A phenylalanine with a proline beside it stands out on one face of the target, a DUF5615 domain-containing protein from Spirosoma. Charged side chains, a histidine and a second phenylalanine lie nearby.

Target sequence: MKILADENVDFPIIHLLRDHGFDVSAVAEDDFGIIDENVLAKAVRINAVLLTADKDFGELRYKFGLPHRGVVFYRLEGYKPPEKATLILDLFQKQMTNLVDAFTVLTARKVRIIRGGQ

Starting minibinder, 70 residues: MISLEEIKTEEDVKQYFDEYFEKYKVKANKRLIRWIAKQIMKNHDYTDEELKIIKKAAKEYIKEIEEEQQ

A model of the two together, with the target as the first chain:
């Protein structure tokens, strides 16, 4: 499973995922300055789950209209970056393929996984 | 790579950049260096003096990279 980290994903999250064997591409490293539509298109092209803290991707209206191979939106504002990284790593380790083709919202209190009709 | 808590001097910051680019096999460029500097400052509690050192080191590193690529 590939992961594409949007440019708003802090590098401790990226680094912890890589250290645990996940294949993570980072927009900040490879594709700086691309617009949001092109980030999602890249995730589809490389067959990756998109990881983002950007609410534009996290709002419900995006889940029905745009192709994706999985989106993980997290809202962890109350946590420090290492704590965010641990929670996100735990999500990917425990859910694995359940995140593929799904829209997932990770908050401090719960995980919500929403599957599309396709 | 050196840890963020080990960063004390301009040389430490420049070492962090060198190690980052080598570890992740990415080409150094102005925007990525600025992003890494922002990430360093965001992910550790630095004093005002240390923040100035990090910003200064990033500017100098960018200048050095631009001179080498000419």

Every structure and outcome here comes from a computer model, and none has been checked by experiment. Each trial mutates the template, the best binder so far, and a mutation is carried forward only if it improves on that template.

## Trial 1: His44→Tyr

Problem: Binder His44 sits in the loop after helix 2 and has no lasting contact with the target. What does His44→Tyr do?

Solution: The variant is predicted to bind more weakly. The model cannot place it reliably on the target, so there are no contacts to explain the loss.

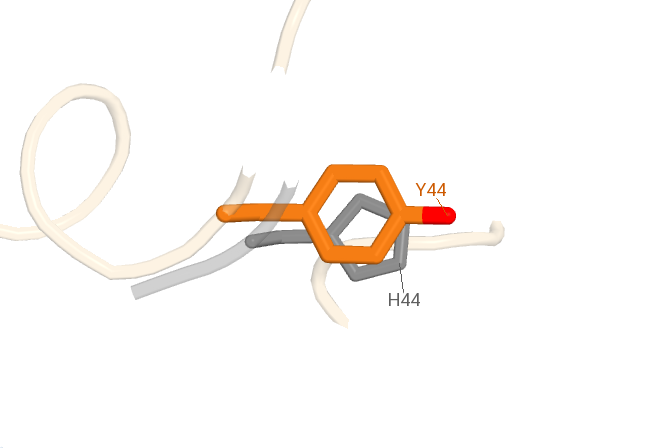
Binder His44→Tyr, with the old side chain gray, the new one orange and no target residue (blue in these close-ups) near enough to draw. Throughout, dashed lines are the polar contacts of just the one model drawn; the text follows the consensus of the predictions, so the two can differ.

## Trial 2: Arg31→Lys

Problem: In binder helix 2, Arg31 forms a salt bridge with target Glu7 and rests against target Phe32. How does Arg31→Lys fare?

Solution: Predicted affinity is essentially unchanged, and the template stays. Lysine loses the bridge but still touches Phe32, which binder Trp35 now reaches too. A long, positive side chain seems sufficient here without that ion pair.

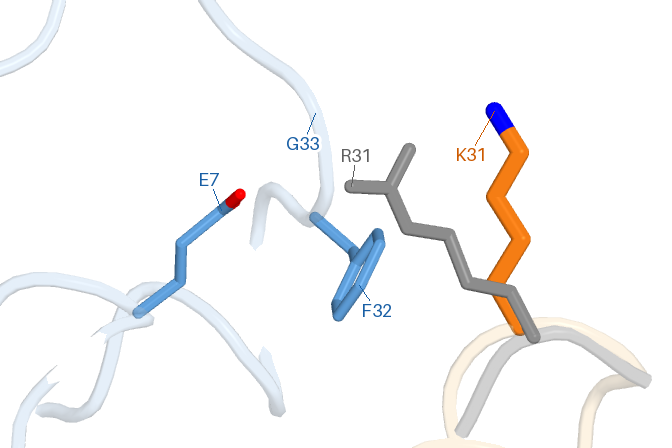
Binder Arg31→Lys with target Glu7, Phe32 and Gly33.

## Trial 3: Arg31→Ile

Problem: Arg31→Ile gives the binder a branched hydrocarbon where arginine meets target Glu7 and Phe32. What follows?

Solution: The variant is a far poorer predicted binder, and its position on the target becomes uncertain. Isoleucine lacks the reach and charge that arginine and lysine share, and either could matter.

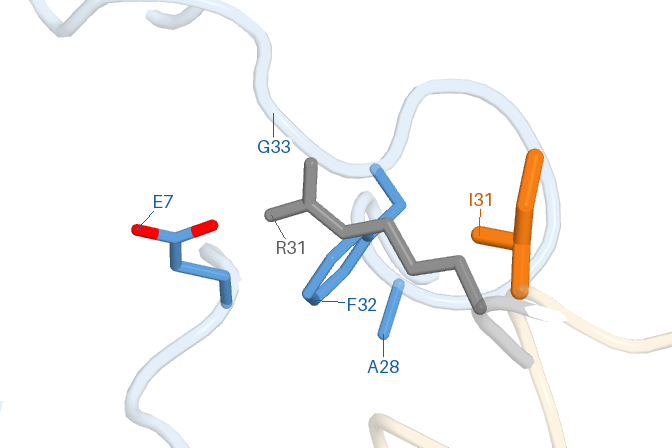
Binder Arg31→Ile with target Glu7, Ala28, Phe32 and Gly33.

## Trial 4: Tyr16→Phe

Problem: Tyr16, in binder helix 1, lies against target Phe11. What happens when Tyr16→Phe removes its hydroxyl?

Solution: The mutation is predicted to boost binding greatly, and it enters the template. The ring still meets Phe11. Binder Met1 and Asn43 gain contacts with target His15 and Asp10, respectively, while binder Arg31 loses its salt bridge and Ile40 leaves Phe11. A hydroxyl may be unwelcome in these nonpolar surroundings, though the mixed contact changes do not settle the cause.

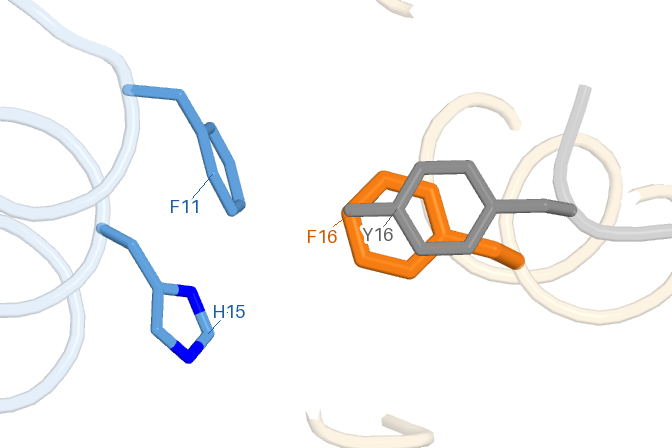
Binder Tyr16→Phe with target Phe11 and His15.

## Trial 5: Asp48→Lys

Problem: Asp48, in binder helix 3, makes no consistent contact with the target. What is the effect of reversing its charge with Asp48→Lys?

Solution: Predicted affinity decreases sharply. Lys48 also stays off the target. Binder Asp45 gains a salt bridge to target Lys80, and binder Asn43 loses target Asp10, but these changes do not explain so large a drop.

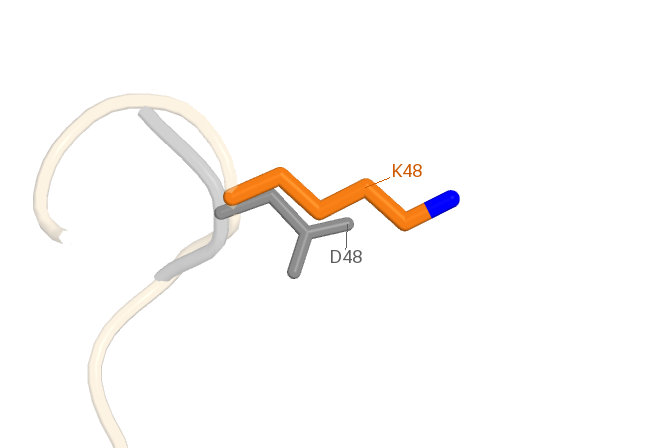
Binder Asp48→Lys, old binder overlaid on the new pose, with no target residue in range.

## Trial 6: Ala57→Gly

Problem: Binder Ala57 lies in helix 3, outside the interface. How does Ala57→Gly compare with the template?

Solution: It is far inferior by the score. Gly57 makes no contact either, but others shift: binder Ile36 and Ile40 reach target Phe11, while binder Lys23 and Tyr24 lose polar bonds to target Asp19 and His15. Glycine tends to destabilize helices, so it may loosen the fold that supports the binding face.

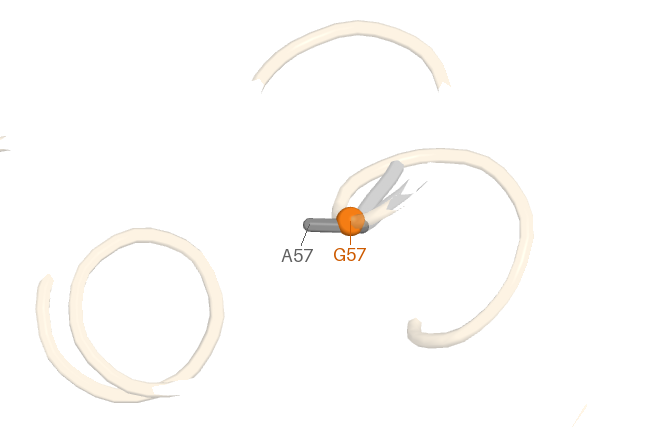
Binder Ala57→Gly, old binder overlaid on the new pose, with no target residue in range.

## Trial 7: His44→Tyr

Problem: In the template carrying Phe16, the binder's loop residue His44 has no regular partner on the target. What does His44→Tyr do here?

Solution: This variant is predicted to bind much more tightly and becomes the template. Tyr44 settles against target Pro12, plausibly because aromatic faces suit proline rings. Binder Tyr20 and Arg31 gain hydrogen bonds to target Arg18 and the Ala28 backbone, respectively. Binder Leu4 replaces Met1 at target His15, and binder Phe16 leaves target Phe11. The same mutation lost in trial 1, so its predicted benefit depends on the residue at binder position 16.

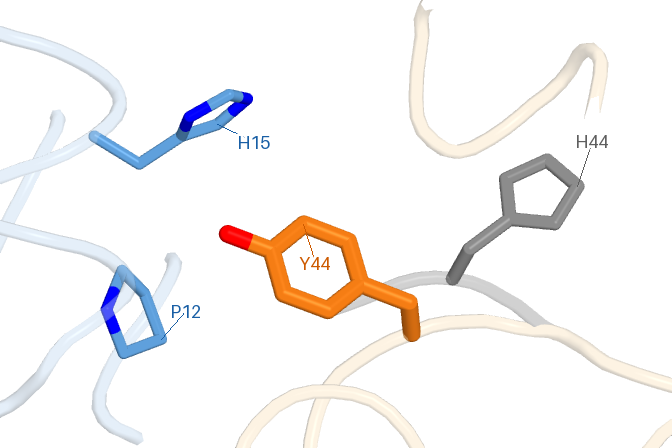
Binder His44→Tyr with target Pro12 and His15, old binder overlaid on the new pose.

## Trial 8: Arg31→Ile

Problem: Binder Arg31 now hydrogen-bonds to the backbone of target Ala28 and leans on target Phe32. How does Arg31→Ile fare in this setting?

Solution: It is predicted to diminish binding severely. Ile31 holds neither contact. Its side chain cannot donate a hydrogen bond and is probably too short to reach Phe32.

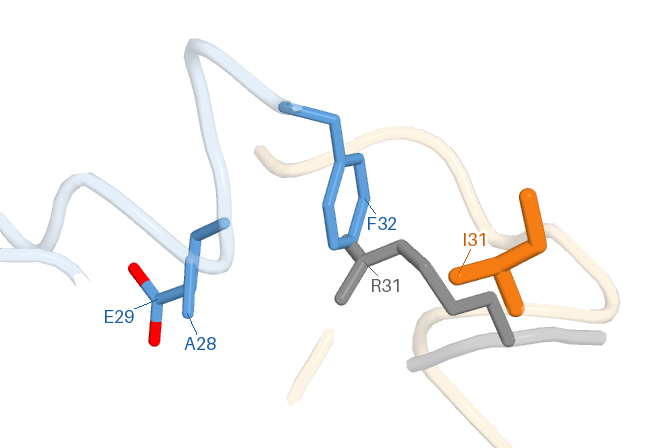
Binder Arg31→Ile with target Ala28, Glu29 and Phe32.

## Trial 9: Tyr24→Arg

Problem: Tyr24, in binder helix 1, lies alongside target Arg18. What comes of Tyr24→Arg?

Solution: The result is a much poorer predicted binder. Arg24 forms a salt bridge with target Glu29 but brings its positive charge close to Arg18. Binder Tyr20 loses its hydrogen bond to Arg18, and both it and binder Val26 stop nestling against Glu29. Repulsion and the missing ring probably outweigh the new bridge.

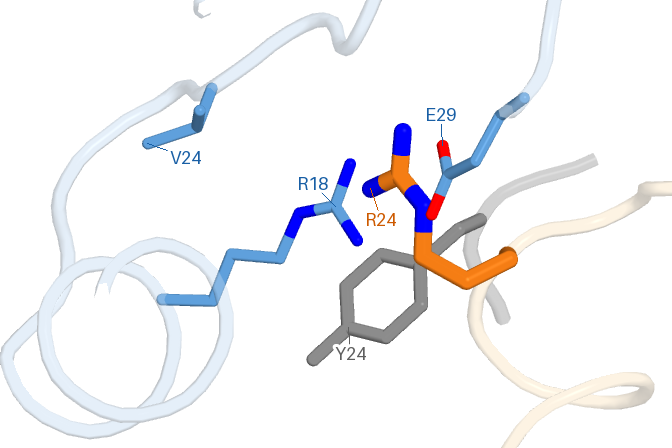
Binder Tyr24→Arg with target Arg18, Val24 and Glu29.

## Trial 10: Leu4→Asp

Problem: Leu4, in the binder's opening loop, touches target His15. What does Leu4→Asp do?

Solution: Predicted affinity decreases steeply, and the model finds no dependable arrangement of the complex. Aspartate is shorter and costly to shield from water, so it likely cannot replace leucine's nonpolar cover on the histidine ring.

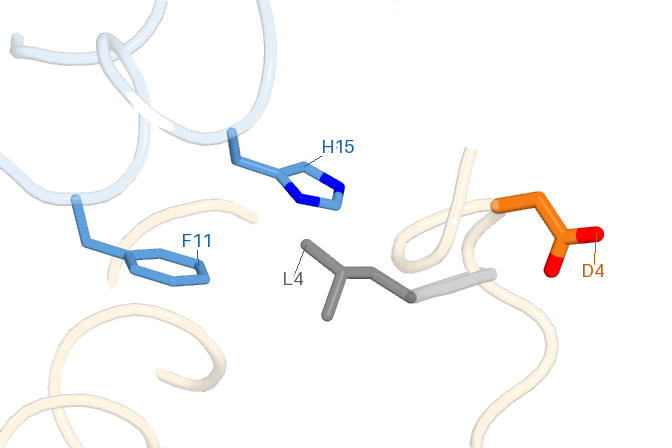
Binder Leu4→Asp with target Phe11 and His15, the variant overlaid on the earlier pose.

## Trial 11: Arg31→Gly

Problem: Arg31→Gly removes the binder side chain that meets target Phe32 and the Ala28 backbone. What is the outcome?

Solution: The variant is predicted to bind far more weakly. Gly31 keeps neither contact and may also weaken helix 2. Since glycine and isoleucine both lose, the likely problem is the absence of a long, positive side chain.

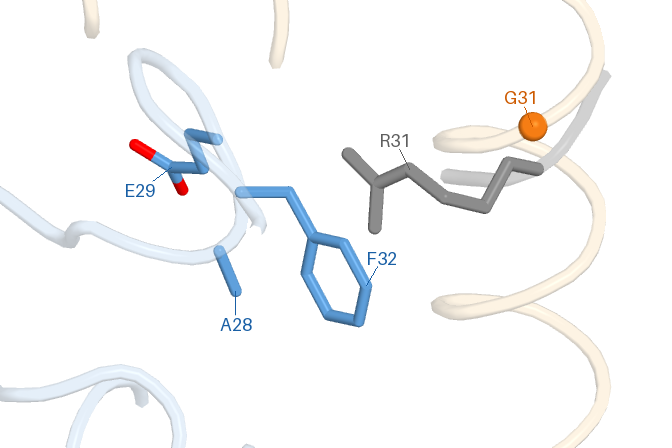
Binder Arg31→Gly with target Ala28, Glu29 and Phe32.

## Trial 12: Tyr24→Leu

Problem: Tyr24→Leu puts an uncharged, aliphatic residue in place of the binder ring beside target Arg18. How does it compare?

Solution: By the score, it is greatly inferior. Leu24 touches target Glu29 instead of Arg18, and binder Tyr20 again loses its hydrogen bond to Arg18. Charge repulsion cannot explain this loss. Both replacements at position 24 suggest that an aromatic ring helps hold the target's arginine in place.

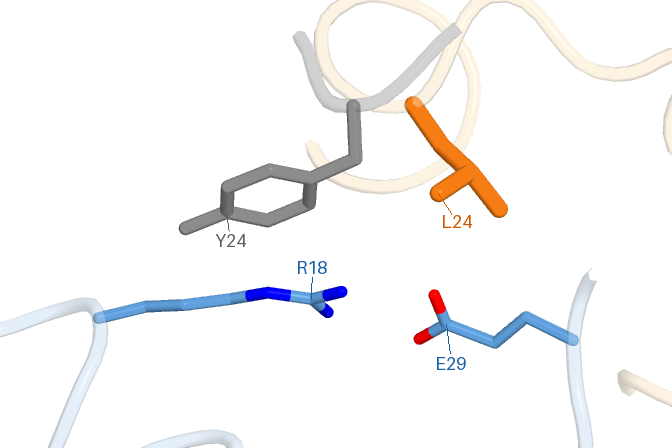
Binder Tyr24→Leu with target Arg18 and Glu29.

## Trial 13: Tyr44→Phe

Problem: Binder Tyr44 rests on target Pro12. What happens when Tyr44→Phe takes away its hydroxyl?

Solution: The mutation is predicted to diminish binding greatly. The ring moves from Pro12 to target Pro82, binder Ile40 leaves target Phe11, and binder Tyr20 loses its bond to target Arg18. The hydroxyl may help orient the ring, although it shows no hydrogen bond to the target. The swap favored at position 16 does not transfer here.

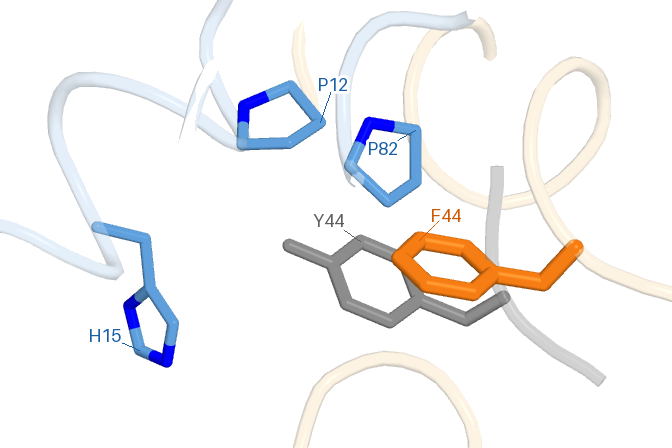
Binder Tyr44→Phe with target Pro12, His15 and Pro82.

## Trial 14: Leu32→Arg

Problem: Leu32, in binder helix 2, sits against target Glu29. How does Leu32→Arg fare?

Solution: Predicted affinity decreases by a wide margin, and no reliable binding geometry emerges. Although the charges are complementary, leucine probably fits against the glutamate's carbon stem, in a space that suits a long, charged group poorly.

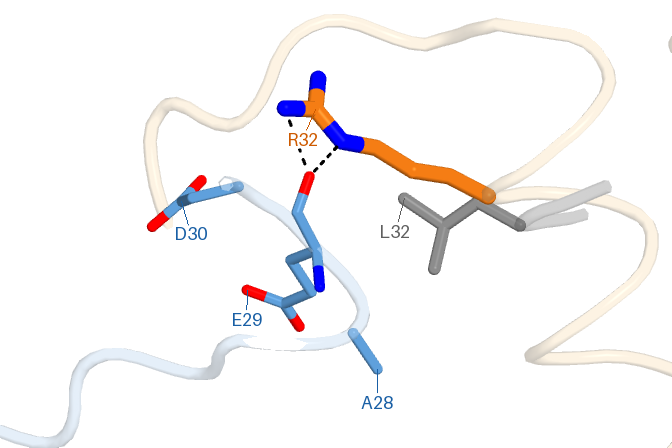
Binder Leu32→Arg with target Ala28, Glu29 and Asp30.

## Trial 15: Ile36→Leu

Problem: Ile36, in binder helix 2, touches target Phe11. What does changing it to its isomer, Ile36→Leu, do?

Solution: The variant is a far poorer predicted binder. Leu36 loses touch with Phe11, and the binder shifts on the target. Some contacts of an earlier template return, but binder Tyr20 and Arg31 lose their hydrogen bonds to target Arg18 and Ala28. The position of the side chain's branch appears to matter for the fit around Phe11.

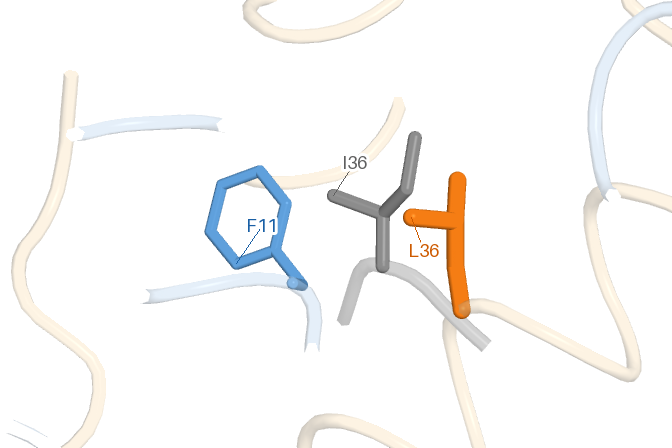
Binder Ile36→Leu with target Phe11.

## Trial 16: Tyr20→Lys

Problem: Tyr20, in binder helix 1, lies against target Phe11 and Glu29 and hydrogen-bonds to target Arg18 and Glu29. What follows from Tyr20→Lys?

Solution: This binder is predicted to bind much more weakly, and its placement is unresolved. Lysine could in principle pair with Glu29, but it offers Phe11 no ring and may repel Arg18.

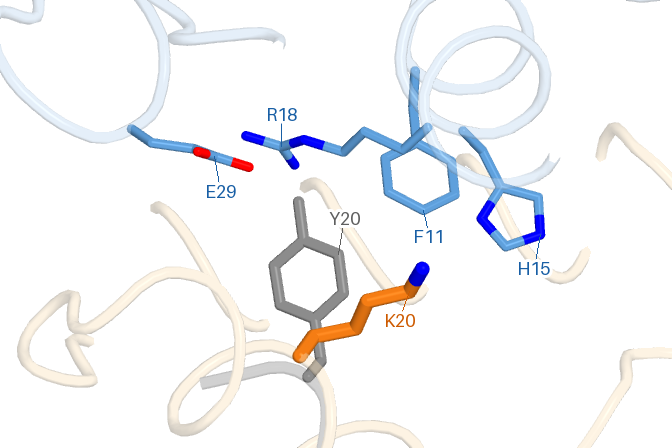
Binder Tyr20→Lys with target Phe11, His15, Arg18 and Glu29, the variant overlaid on the earlier pose.

## Trial 17: Tyr20→Ile

Problem: Tyr20→Ile puts a nonpolar side chain where the binder meets target Phe11, Arg18 and Glu29. What is its effect?

Solution: It is far inferior by the score, and the model cannot dock it with certainty. Isoleucine is shorter and has no hydroxyl. Taken with lysine, it suggests that this position needs tyrosine's combination of a broad ring and a hydrogen-bonding tip.

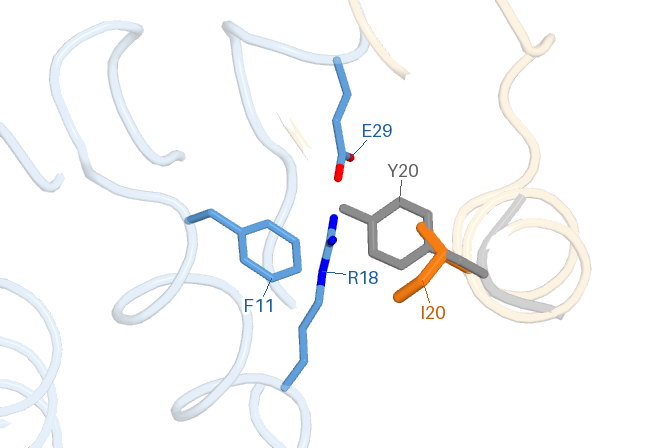
Binder Tyr20→Ile with target Phe11, Arg18 and Glu29, the variant overlaid on the earlier pose.

## What the target wants

The best design is the template from trial 7, carrying Tyr16→Phe/His44→Tyr. It is predicted to bind much more tightly than the starting binder, with a confidently modelled interface.

Final sequence: MISLEEIKTEEDVKQFFDEYFEKYKVKANKRLIRWIAKQIMKNYDYTDEELKIIKKAAKEYIKEIEEEQQ

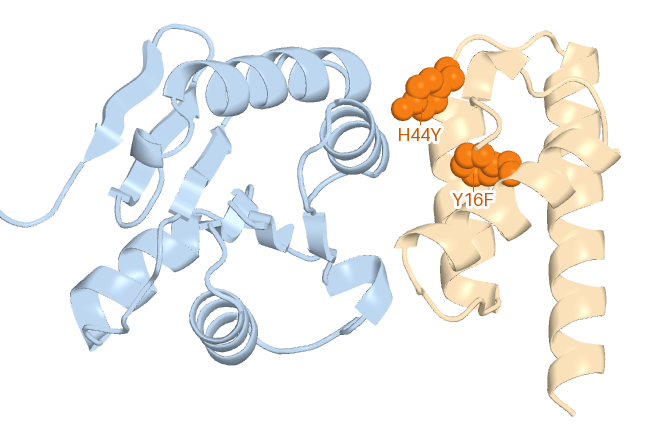
The final complex, with the target pale blue, the binder pale orange and the side chains of Tyr16→Phe/His44→Tyr as orange spheres.

The predictions favor a close-fitting, largely nonpolar pocket around target Phe11, formed by binder Tyr20, Trp35, Ile36, Gln39 and Ile40, with Gln39 also hydrogen-bonding to its backbone. Of these, only Tyr20 and Ile36 are tested, and both are preferred to their replacements. Binder Tyr44 covers target Pro12 and is favored in combination with binder Phe16, even though Phe16 ends up without a steady target contact. Binder Asn43, also untested, touches target Pro12, Pro81 and Pro82.

Around this center, the predictions favor tyrosines at binder positions 20 and 24 for target Arg18, and leucines at 4 and 32 for target His15 and Glu29. Position 31 suits a long, positive side chain reaching target Phe32: arginine, or lysine as tested in the starting design. They disfavor new charges at binder positions 4, 20, 24 and 32, even beside an opposite charge, along with short side chains at 31 and loss of the hydroxyl at 44. Away from the interface, they favor keeping Asp48 over lysine and Ala57 over glycine in binder helix 3.